Researcher: The target is the thiamine biosynthesis protein ThiS from Pseudomonadota: MANVVCAQRLGDVGPLEPATYRGETVRDVLDAAAVDYPRLKNYVLDDQGRVRKHVAIFVGGSMQPRETVLDTVLGDADDLYIMQALSGG

The starting nanobody is: QVQLQESGGGLVQPGGSLRLSCAASGSSFSDYDPGWYRQAPGKQRELVAAILTNGIALYADSVKGRFTISRDNAKNTVYLQMNSLKPEDTAVYYCTAESPYGDDPYWGQGTQVTVSS

Co-folded model of the target and the binder:
């Protein structure tokens, strides 16, 4: 299980306080969170299922590469943070 | 309205350290998610670090373990401690403040950091 938290600017998109979801990978956890937060996946992913360039995703406080983050394996104590990246990322 | 002023940049040798400061005026930082971005010549501006209002610090992978973001609400100031500096850290560093209200972010004018032998 992993916690999902969004930065304050994303308050209409995803959880602002830690919300716990089951999943083996970042992709699985996002899919689970999208049940509660139906706008989350459209904000994070483009039409081809790739992480948008203005989205930054952090695992354990470290920003992950957009190209590989969805397949990152999460442990039970891992936190997933999502925020807007203002220039690239 | 928040106005941001960076300081602490300069020239340093590889392996050295610098501490950047970002002082806010006009309003309190306490409602904002402050951050640091950098822009190297010919490159796009990139996120370096952010600190959320709940105190959680987030870092670009390339700086995690070397840089530490912190805030001092009493001084209305955010810091970036940069250790083990590398030539690829050379850039203009910008302080930002992200509003929870959907406003455009505030930016400082930038401070140059140069890491060179």
């Amino acid at each position: 299980m992993a916690n999902v938290v969004c930065a304050q600017r994303l308050g209409d998109v995803g959880p602002l306080e830690p919300a716990t979801y089951r999943g083996e990978t970042v992709r699985d956890v996002l899919d689970a969170a999208a049940v509660d937060y139906p706008r989350l996946k459209n904000y994070v992913l483009d039409d081809q299922g790739r992480v948008r360039k203005h989205v930054a995703i952090f695992v354990g406080g470290s920003m992950q590469p957009r190209e590989t983050v969805l397949d990152t394996v999460l442990g039970d104590a891992d936190d997933l943070y999502i925020m807007q990246a203002l220039s690239g990322g | 309205q928040v106005q941001l002023q960076e300081s602490g940049g300069g020239l340093v040798q590889p392996g050295g350290s610098l501490r950047l400061s970002c002082a806010a005026s006009g309003s309190s930082f306490s409602d904002y998610d402050p951050g640091w971005y950098r822009q190297a010549p010919g490159k796009q501006r990139e996120l370096v670090a952010a600190i959320l209002t709940n105190g959680i610090a987030l870092y670009a992978d390339s700086v995690k373990g070397r840089f530490t973001i912190s805030r001092d609400n009493a001084k209305n100031t955010v810091y970036l401690q940069m250790n083990s500096l590398k030539p690829e850290d050379t850039a203009v560093y910008y302080c930002t403040a992200e509003s929870p209200y959907g406003d455009d972010p505030y930016w400082g004018q930038g401070t140059q950091v140069t890491v060179s032998s």

Modeller: All structures and binding effects discussed here are computed, not measured.

Researcher: Numbering each chain sequentially, the first variant changes the binder's isoleucine 56 to valine and glycine 102 to aspartate. Ile56, in CDR2, rests on target Tyr81, while Gly102, in CDR3, grazes target Arg9.

Modeller: The pair is computed to be favorable and becomes the incumbent. Val56 keeps the Tyr81 contact, and Asp102 hydrogen-bonds to Arg9 through its backbone. An acid near arginine may help, but neither edit is isolated.

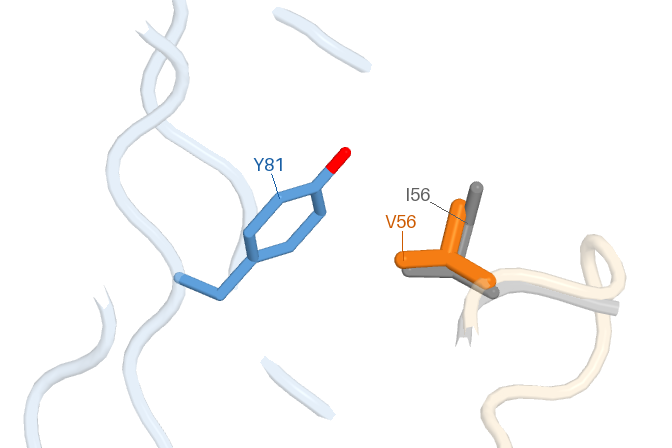
Isoleucine 56 to valine beside target Tyr81, with the old side chain gray, the new one orange and target residues blue. Dashes in these pictures mark polar contacts in a single prediction; the text follows the consensus of the predictions, so the two can differ.

Researcher: What about aspartate 33 to threonine with glutamate 98 to lysine? Asp33, in CDR1, hydrogen-bonds to the target's Gln8 backbone; Glu98, in CDR3, bonds to target Gln84 and lies against Leu86.

Modeller: That ranks far worse. Both hydrogen bonds vanish, leaving only glancing contacts. Removing two acids and adding a positive charge near target Arg9 probably suits this surface poorly.

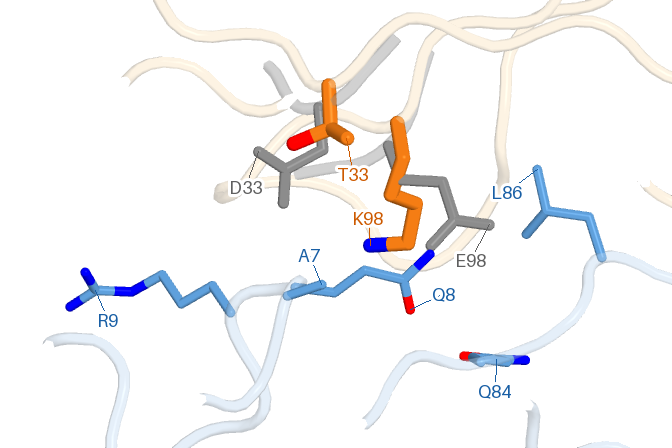
Aspartate 33 to threonine and glutamate 98 to lysine, with target Gln8, Arg9 and Gln84.

Researcher: And threonine 53 to serine? This CDR2 residue leans on target Gln8.

Modeller: The predicted effect is neutral, so the incumbent stays. Serine still reaches Gln8, suggesting that threonine's methyl group adds little.

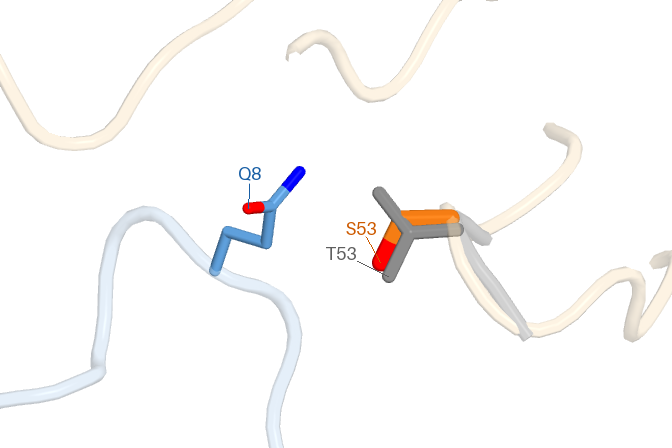
Threonine 53 to serine beside target Gln8.

Researcher: Next come alanine 57 to arginine and proline 100 to serine. Ala57 brushes target Gly61, and Pro100 sits against target Gln8.

Modeller: By the model, this variant is less likely to bind. Ser100 keeps the Gln8 contact, but Arg57 finds no lasting partner. Hydrogen bonds to target Ser62, Met63 and Gln84 go, with just one new bond to Ser62 in return. Arginine may unsettle CDR2, though either edit could be responsible.

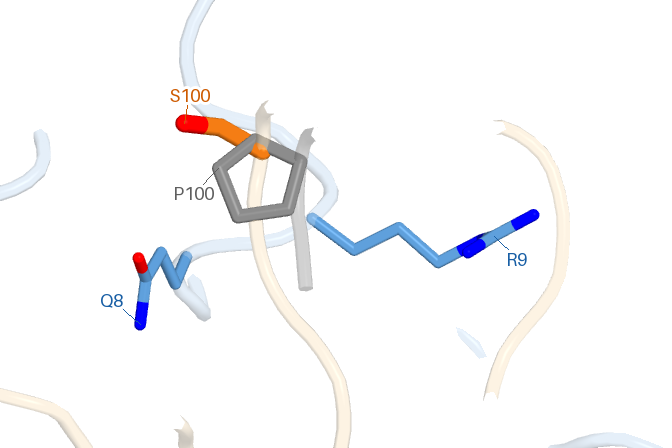
Proline 100 to serine near target Gln8 and Arg9.

Researcher: Does proline 100 to alanine, on its own, matter at that Gln8 contact?

Modeller: It ranks about level and is not kept. Alanine only skims target Gln8 and Arg9, so the proline ring seems dispensable.

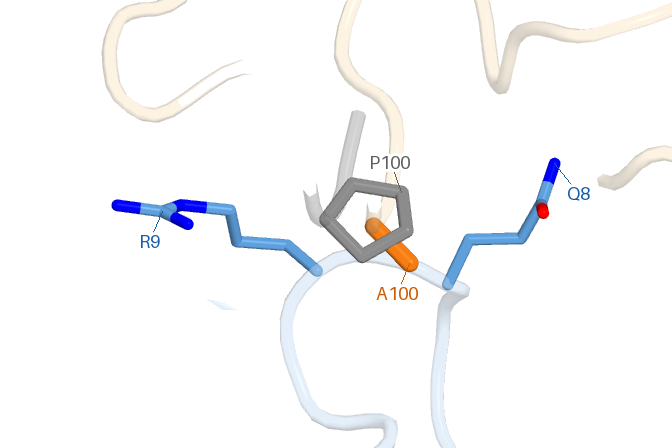
Proline 100 to alanine near target Gln8 and Arg9.

Researcher: Take aspartate 31 to lysine, in CDR1. Asp31 bonds to target Gln8 through its backbone.

Modeller: Predicted affinity hardly moves, and Asp31 stays. Lysine makes the same backbone bond, which may explain why reversing the charge is tolerated, even though binder Glu98 loses its bond to target Gln84.

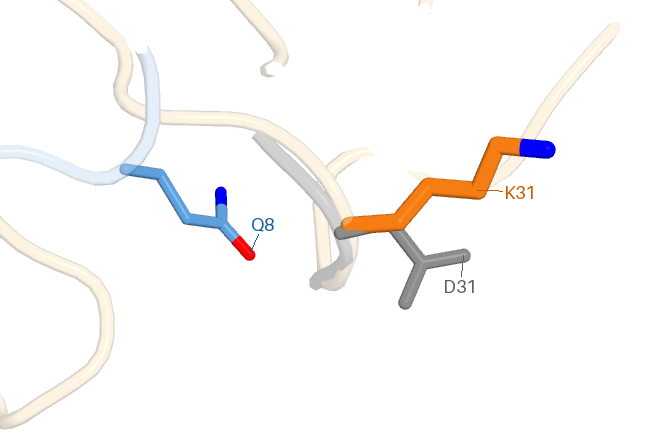
Aspartate 31 to lysine beside target Gln8.

Researcher: How does leucine 52 to phenylalanine fare? Leu52, in CDR2, touches target Ala7 and Tyr81.

Modeller: The computed effect is negligible, so leucine remains. The ring also reaches target Val5, Cys6 and Met83. Apparently there is room here, but filling it brings no clear gain.

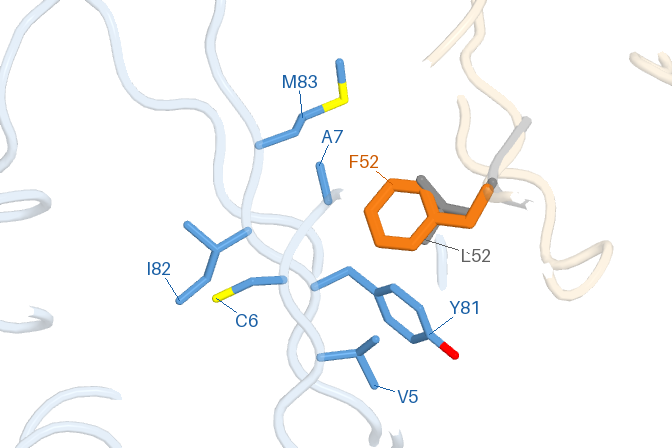
Leucine 52 to phenylalanine among target Val5, Ala7, Tyr81 and Met83.

Researcher: Now alanine 50 to tryptophan, leucine 58 to methionine and aspartate 103 to lysine. Ala50 meets target Met83, Leu58 nestles against target Phe58, Gly61 and Tyr81, and Asp103's backbone bonds to target Arg9.

Modeller: The predicted effect is strongly negative, and no reliable binding arrangement emerges. Tryptophan might crowd Met83, methionine might fit less snugly, or lysine might repel Arg9; these cannot be separated.

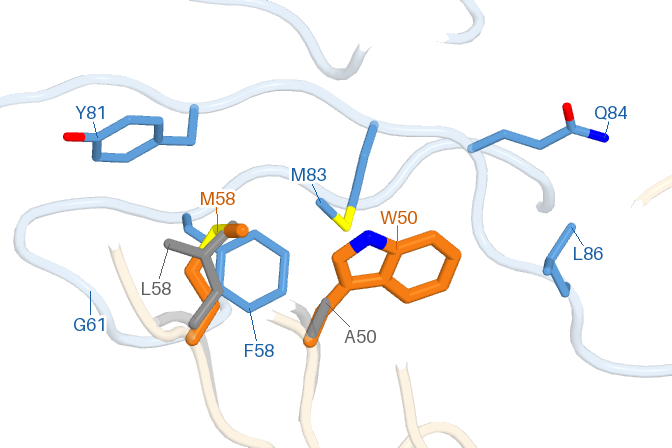
Alanine 50 to tryptophan and leucine 58 to methionine, with target Phe58, Tyr81 and Met83.

Researcher: What of tyrosine 59 to tryptophan? This CDR2 residue pairs its backbone with those of target Gly61 and Met63.

Modeller: It is expected to enhance affinity and makes a new incumbent. The backbone bonds persist, and tryptophan adds contact with target Gly61 and Ser62. Its broad ring plausibly covers these small residues well enough to outweigh binder Lys64 losing its hold on target Gly60 and Ser62.

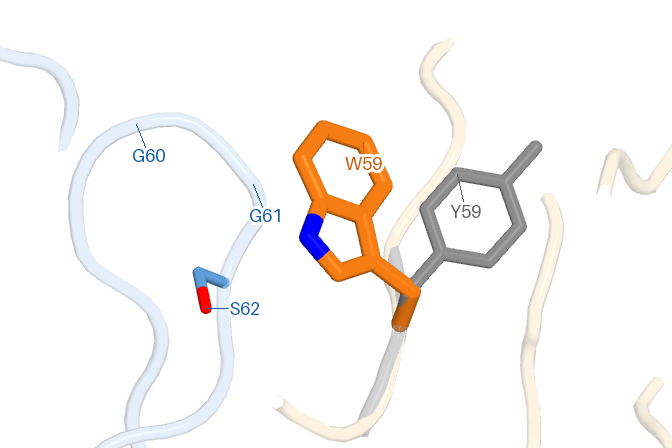
Tyrosine 59 to tryptophan beside target Gly60, Gly61 and Ser62.

Researcher: Suppose we combine valine 56 to isoleucine with tryptophan 59 to tyrosine. Val56 touches target Tyr81, and Trp59 covers that glycine-rich loop.

Modeller: The combination ranks worse and is dropped. Ile56 still meets Tyr81 and binder Lys64 regains its contacts, but the ring's packing on the loop disappears. That is the likelier cause, given the previous variant.

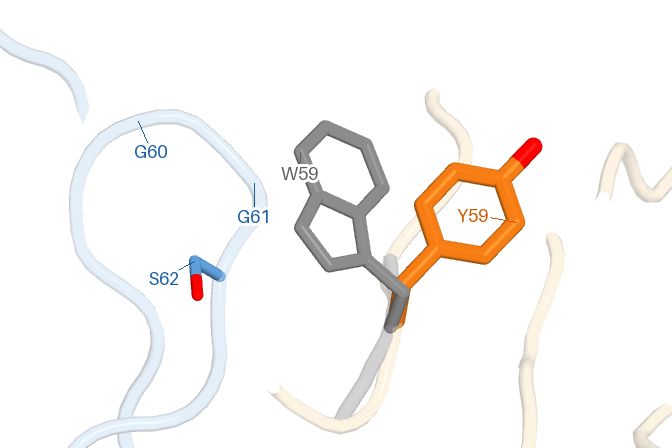
Tryptophan 59 to tyrosine beside target Gly60, Gly61 and Ser62.

Researcher: And proline 100 to serine by itself, where proline rests on target Gln8?

Modeller: The ranking is essentially unchanged, so Pro100 stays. Serine trades packing for a backbone-to-backbone bond with Gln8. This points toward Arg57 in the earlier paired loss, although the incumbent has since changed.

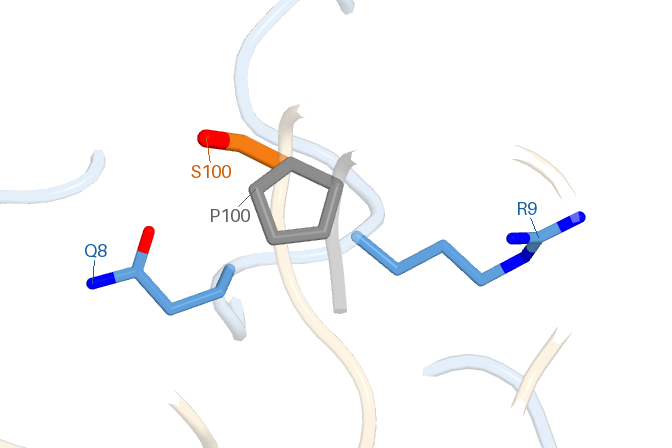
Proline 100 to serine, with target Gln8 and Arg9.

Researcher: Then aspartate 104 to glutamate, in CDR3? Asp104 has only slight contact with target Arg9.

Modeller: By the model, binding is about as likely as before, and the edit is set aside. Glutamate keeps the charge without a persistent contact, as might suit a peripheral position.

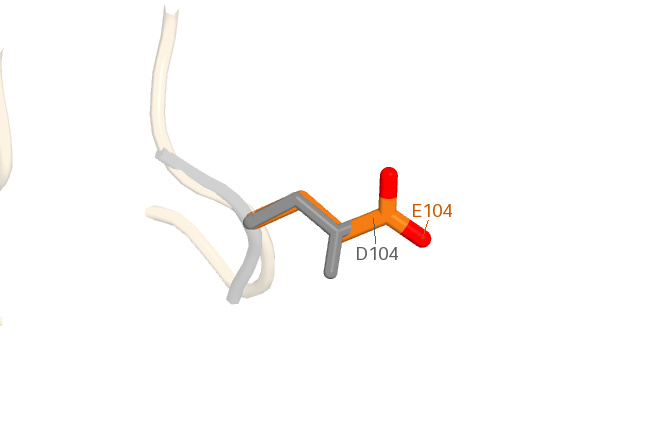
Aspartate 104 to glutamate, with no target residue close enough to draw.

Researcher: Consider leucine 58 to phenylalanine, aspartate 103 to glutamate and proline 105 to tyrosine. The original residues respectively contact the target's Phe58 and Tyr81 patch, Arg9 and Leu86.

Modeller: Together they are computed to be highly unfavorable, leaving no dependable model of the complex. Larger side chains may overfill these sites, but no single edit can be blamed.

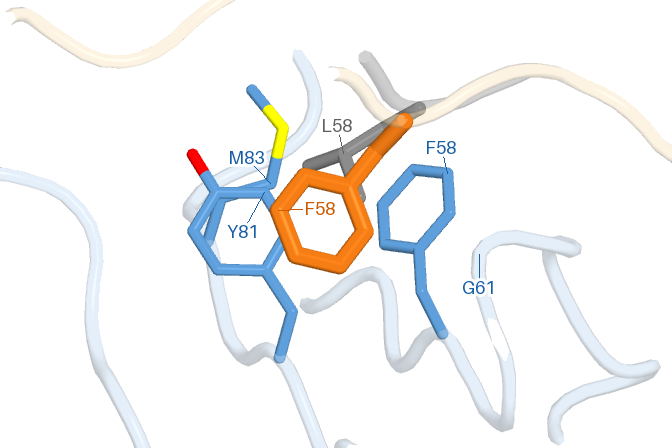
Leucine 58 to phenylalanine among target Phe58, Gly61, Tyr81 and Met83.

Researcher: What about phenylalanine 29 to valine, threonine 53 to serine and aspartate 104 to glutamate? Phe29, in CDR1, has no regular target contact; Thr53 meets target Gln8, and Asp104 grazes target Arg9.

Modeller: The predicted effect is positive, and all three enter the incumbent. The contacts are much the same and do not explain it. The latter two edits were neutral alone, so Val29 may influence CDR1's shape, but it is never isolated.

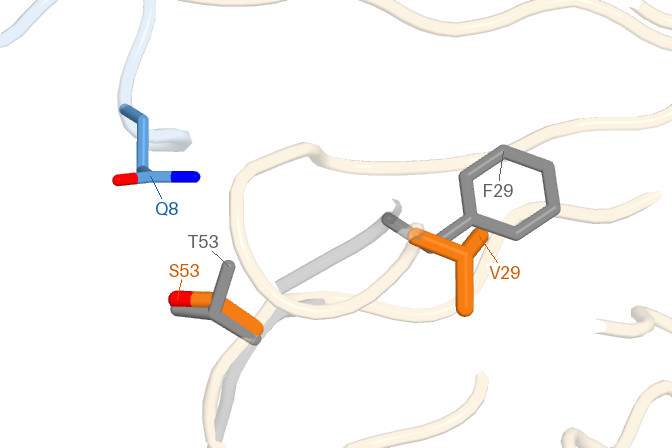
Phenylalanine 29 to valine and threonine 53 to serine, with target Gln8.

Researcher: Next are tyrosine 32 to leucine and leucine 58 to isoleucine. Tyr32 skims target Gln8, while Leu58 sits against target Phe58, Gly61 and Tyr81.

Modeller: This variant is much less likely to bind, by the model, and its placement is uncertain. Isoleucine's branching near the backbone could spoil the fit, or CDR1 could need the tyrosine for support.

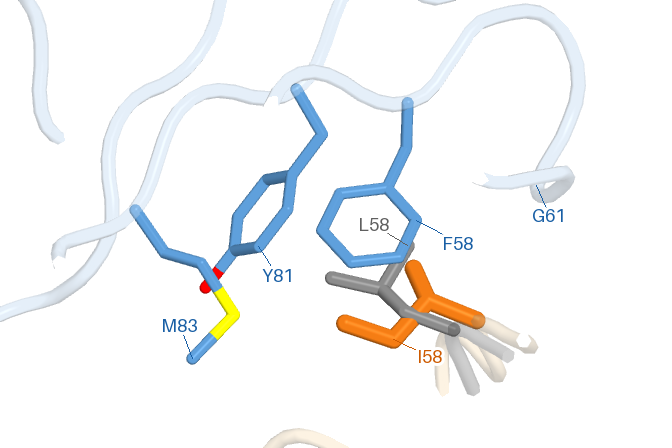
Leucine 58 to isoleucine among target Phe58, Gly61, Tyr81 and Met83.

Researcher: And tryptophan 59 to tyrosine alone? Trp59 lies over target Gly61 and Ser62.

Modeller: That is expected to reduce affinity, so tryptophan stays. The backbone bonds survive and binder Lys64 recovers its contacts, yet the ring packing goes. This isolated reversal supports the larger ring as the advantage.

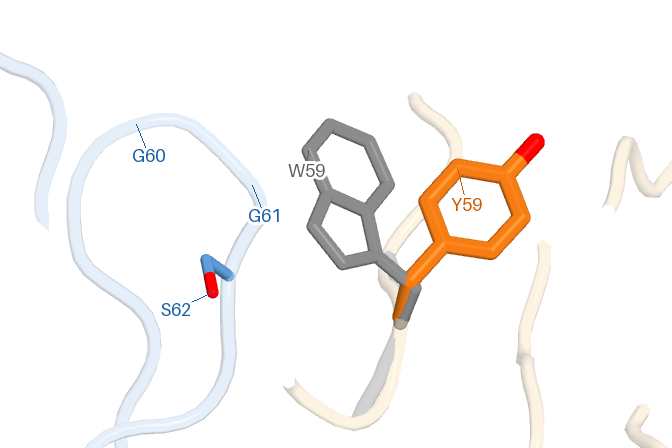
Tryptophan 59 to tyrosine, with target Gly60, Gly61 and Ser62.

Researcher: How about aspartate 33 to glutamate? Asp33 hydrogen-bonds to both the backbone and side chain of target Gln8.

Modeller: It ranks better and is carried forward. Glu33 keeps only the backbone bond but also lies against target Ala7. Binder Leu47 gains contact with target Met63 and Met83, while binder Glu98 leaves target Gln84 and Leu86 for a salt bridge with Arg9. The longer acid may let the interface settle more favorably.

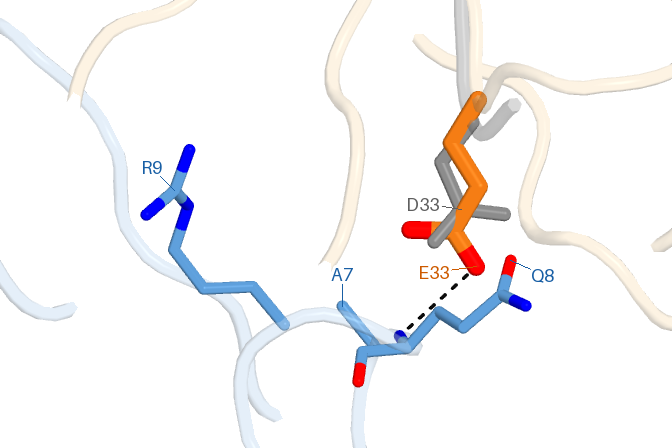
Aspartate 33 to glutamate beside target Ala7, Gln8 and Arg9.

Researcher: Now leucine 58 to phenylalanine with serine 99 to aspartate. Leu58 occupies the target's Phe58 and Tyr81 patch, and Ser99's backbone bonds to target Arg9.

Modeller: The predicted effect is severely negative, with no trustworthy bound structure. Phenylalanine may be too bulky, or another acid may distort an already acidic CDR3.

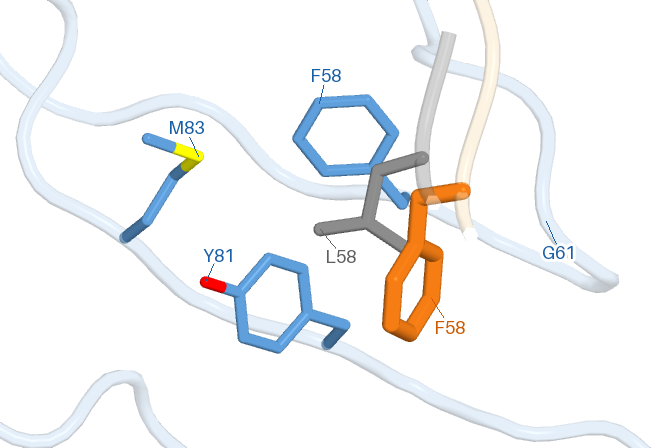
Leucine 58 to phenylalanine, with target Phe58, Gly61, Tyr81 and Met83.

Researcher: Which design is best overall, and what does this target want?

Modeller: The incumbent carrying Val29, Glu33, Ser53, Val56, Trp59, Asp102 and Glu104 ranks far better than the start, with a confidently predicted interface: QVQLQESGGGLVQPGGSLRLSCAASGSSVSDYEPGWYRQAPGKQRELVAAILSNGVALWADSVKGRFTISRDNAKNTVYLQMNSLKPEDTAVYYCTAESPYDDEPYWGQGTQVTVSS

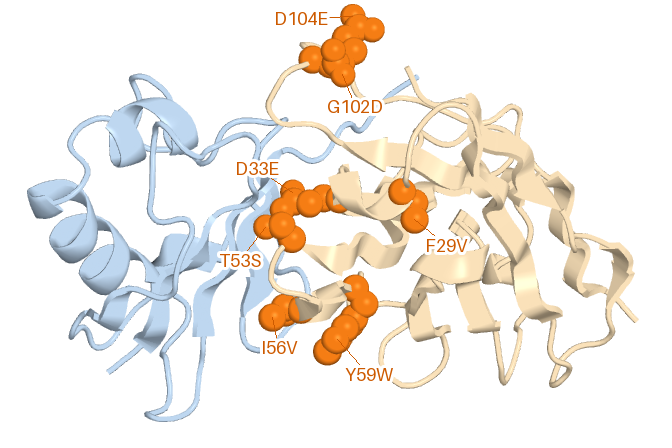
The final complex, target pale blue and binder pale orange, with side chains that differ from the start as orange spheres.

The predictions favor tryptophan at binder position 59, over target Gly61 and Ser62, and glutamate at 33, against target Ala7 and Gln8. Single edits support both. Target Arg9 is held by a salt bridge from binder Glu98 and backbone bonds from Ser99, Asp102 and Asp103.

Small or medium hydrophobic side chains at binder positions 47, 50, 52, 56 and 58 cover target Phe58, Tyr81 and Met83, while binder Tyr37, Pro105 and Trp107 surround target Leu86. Binder positions 31, 52, 53, 100 and 104 tolerate the substitutions tried.

The predictions argue against lysine at 98 or 103, arginine at 57 and any replacement of binder Leu58, since every variant changing that leucine ranks far worse. Those edits always come with others, however, so each warning remains an inference.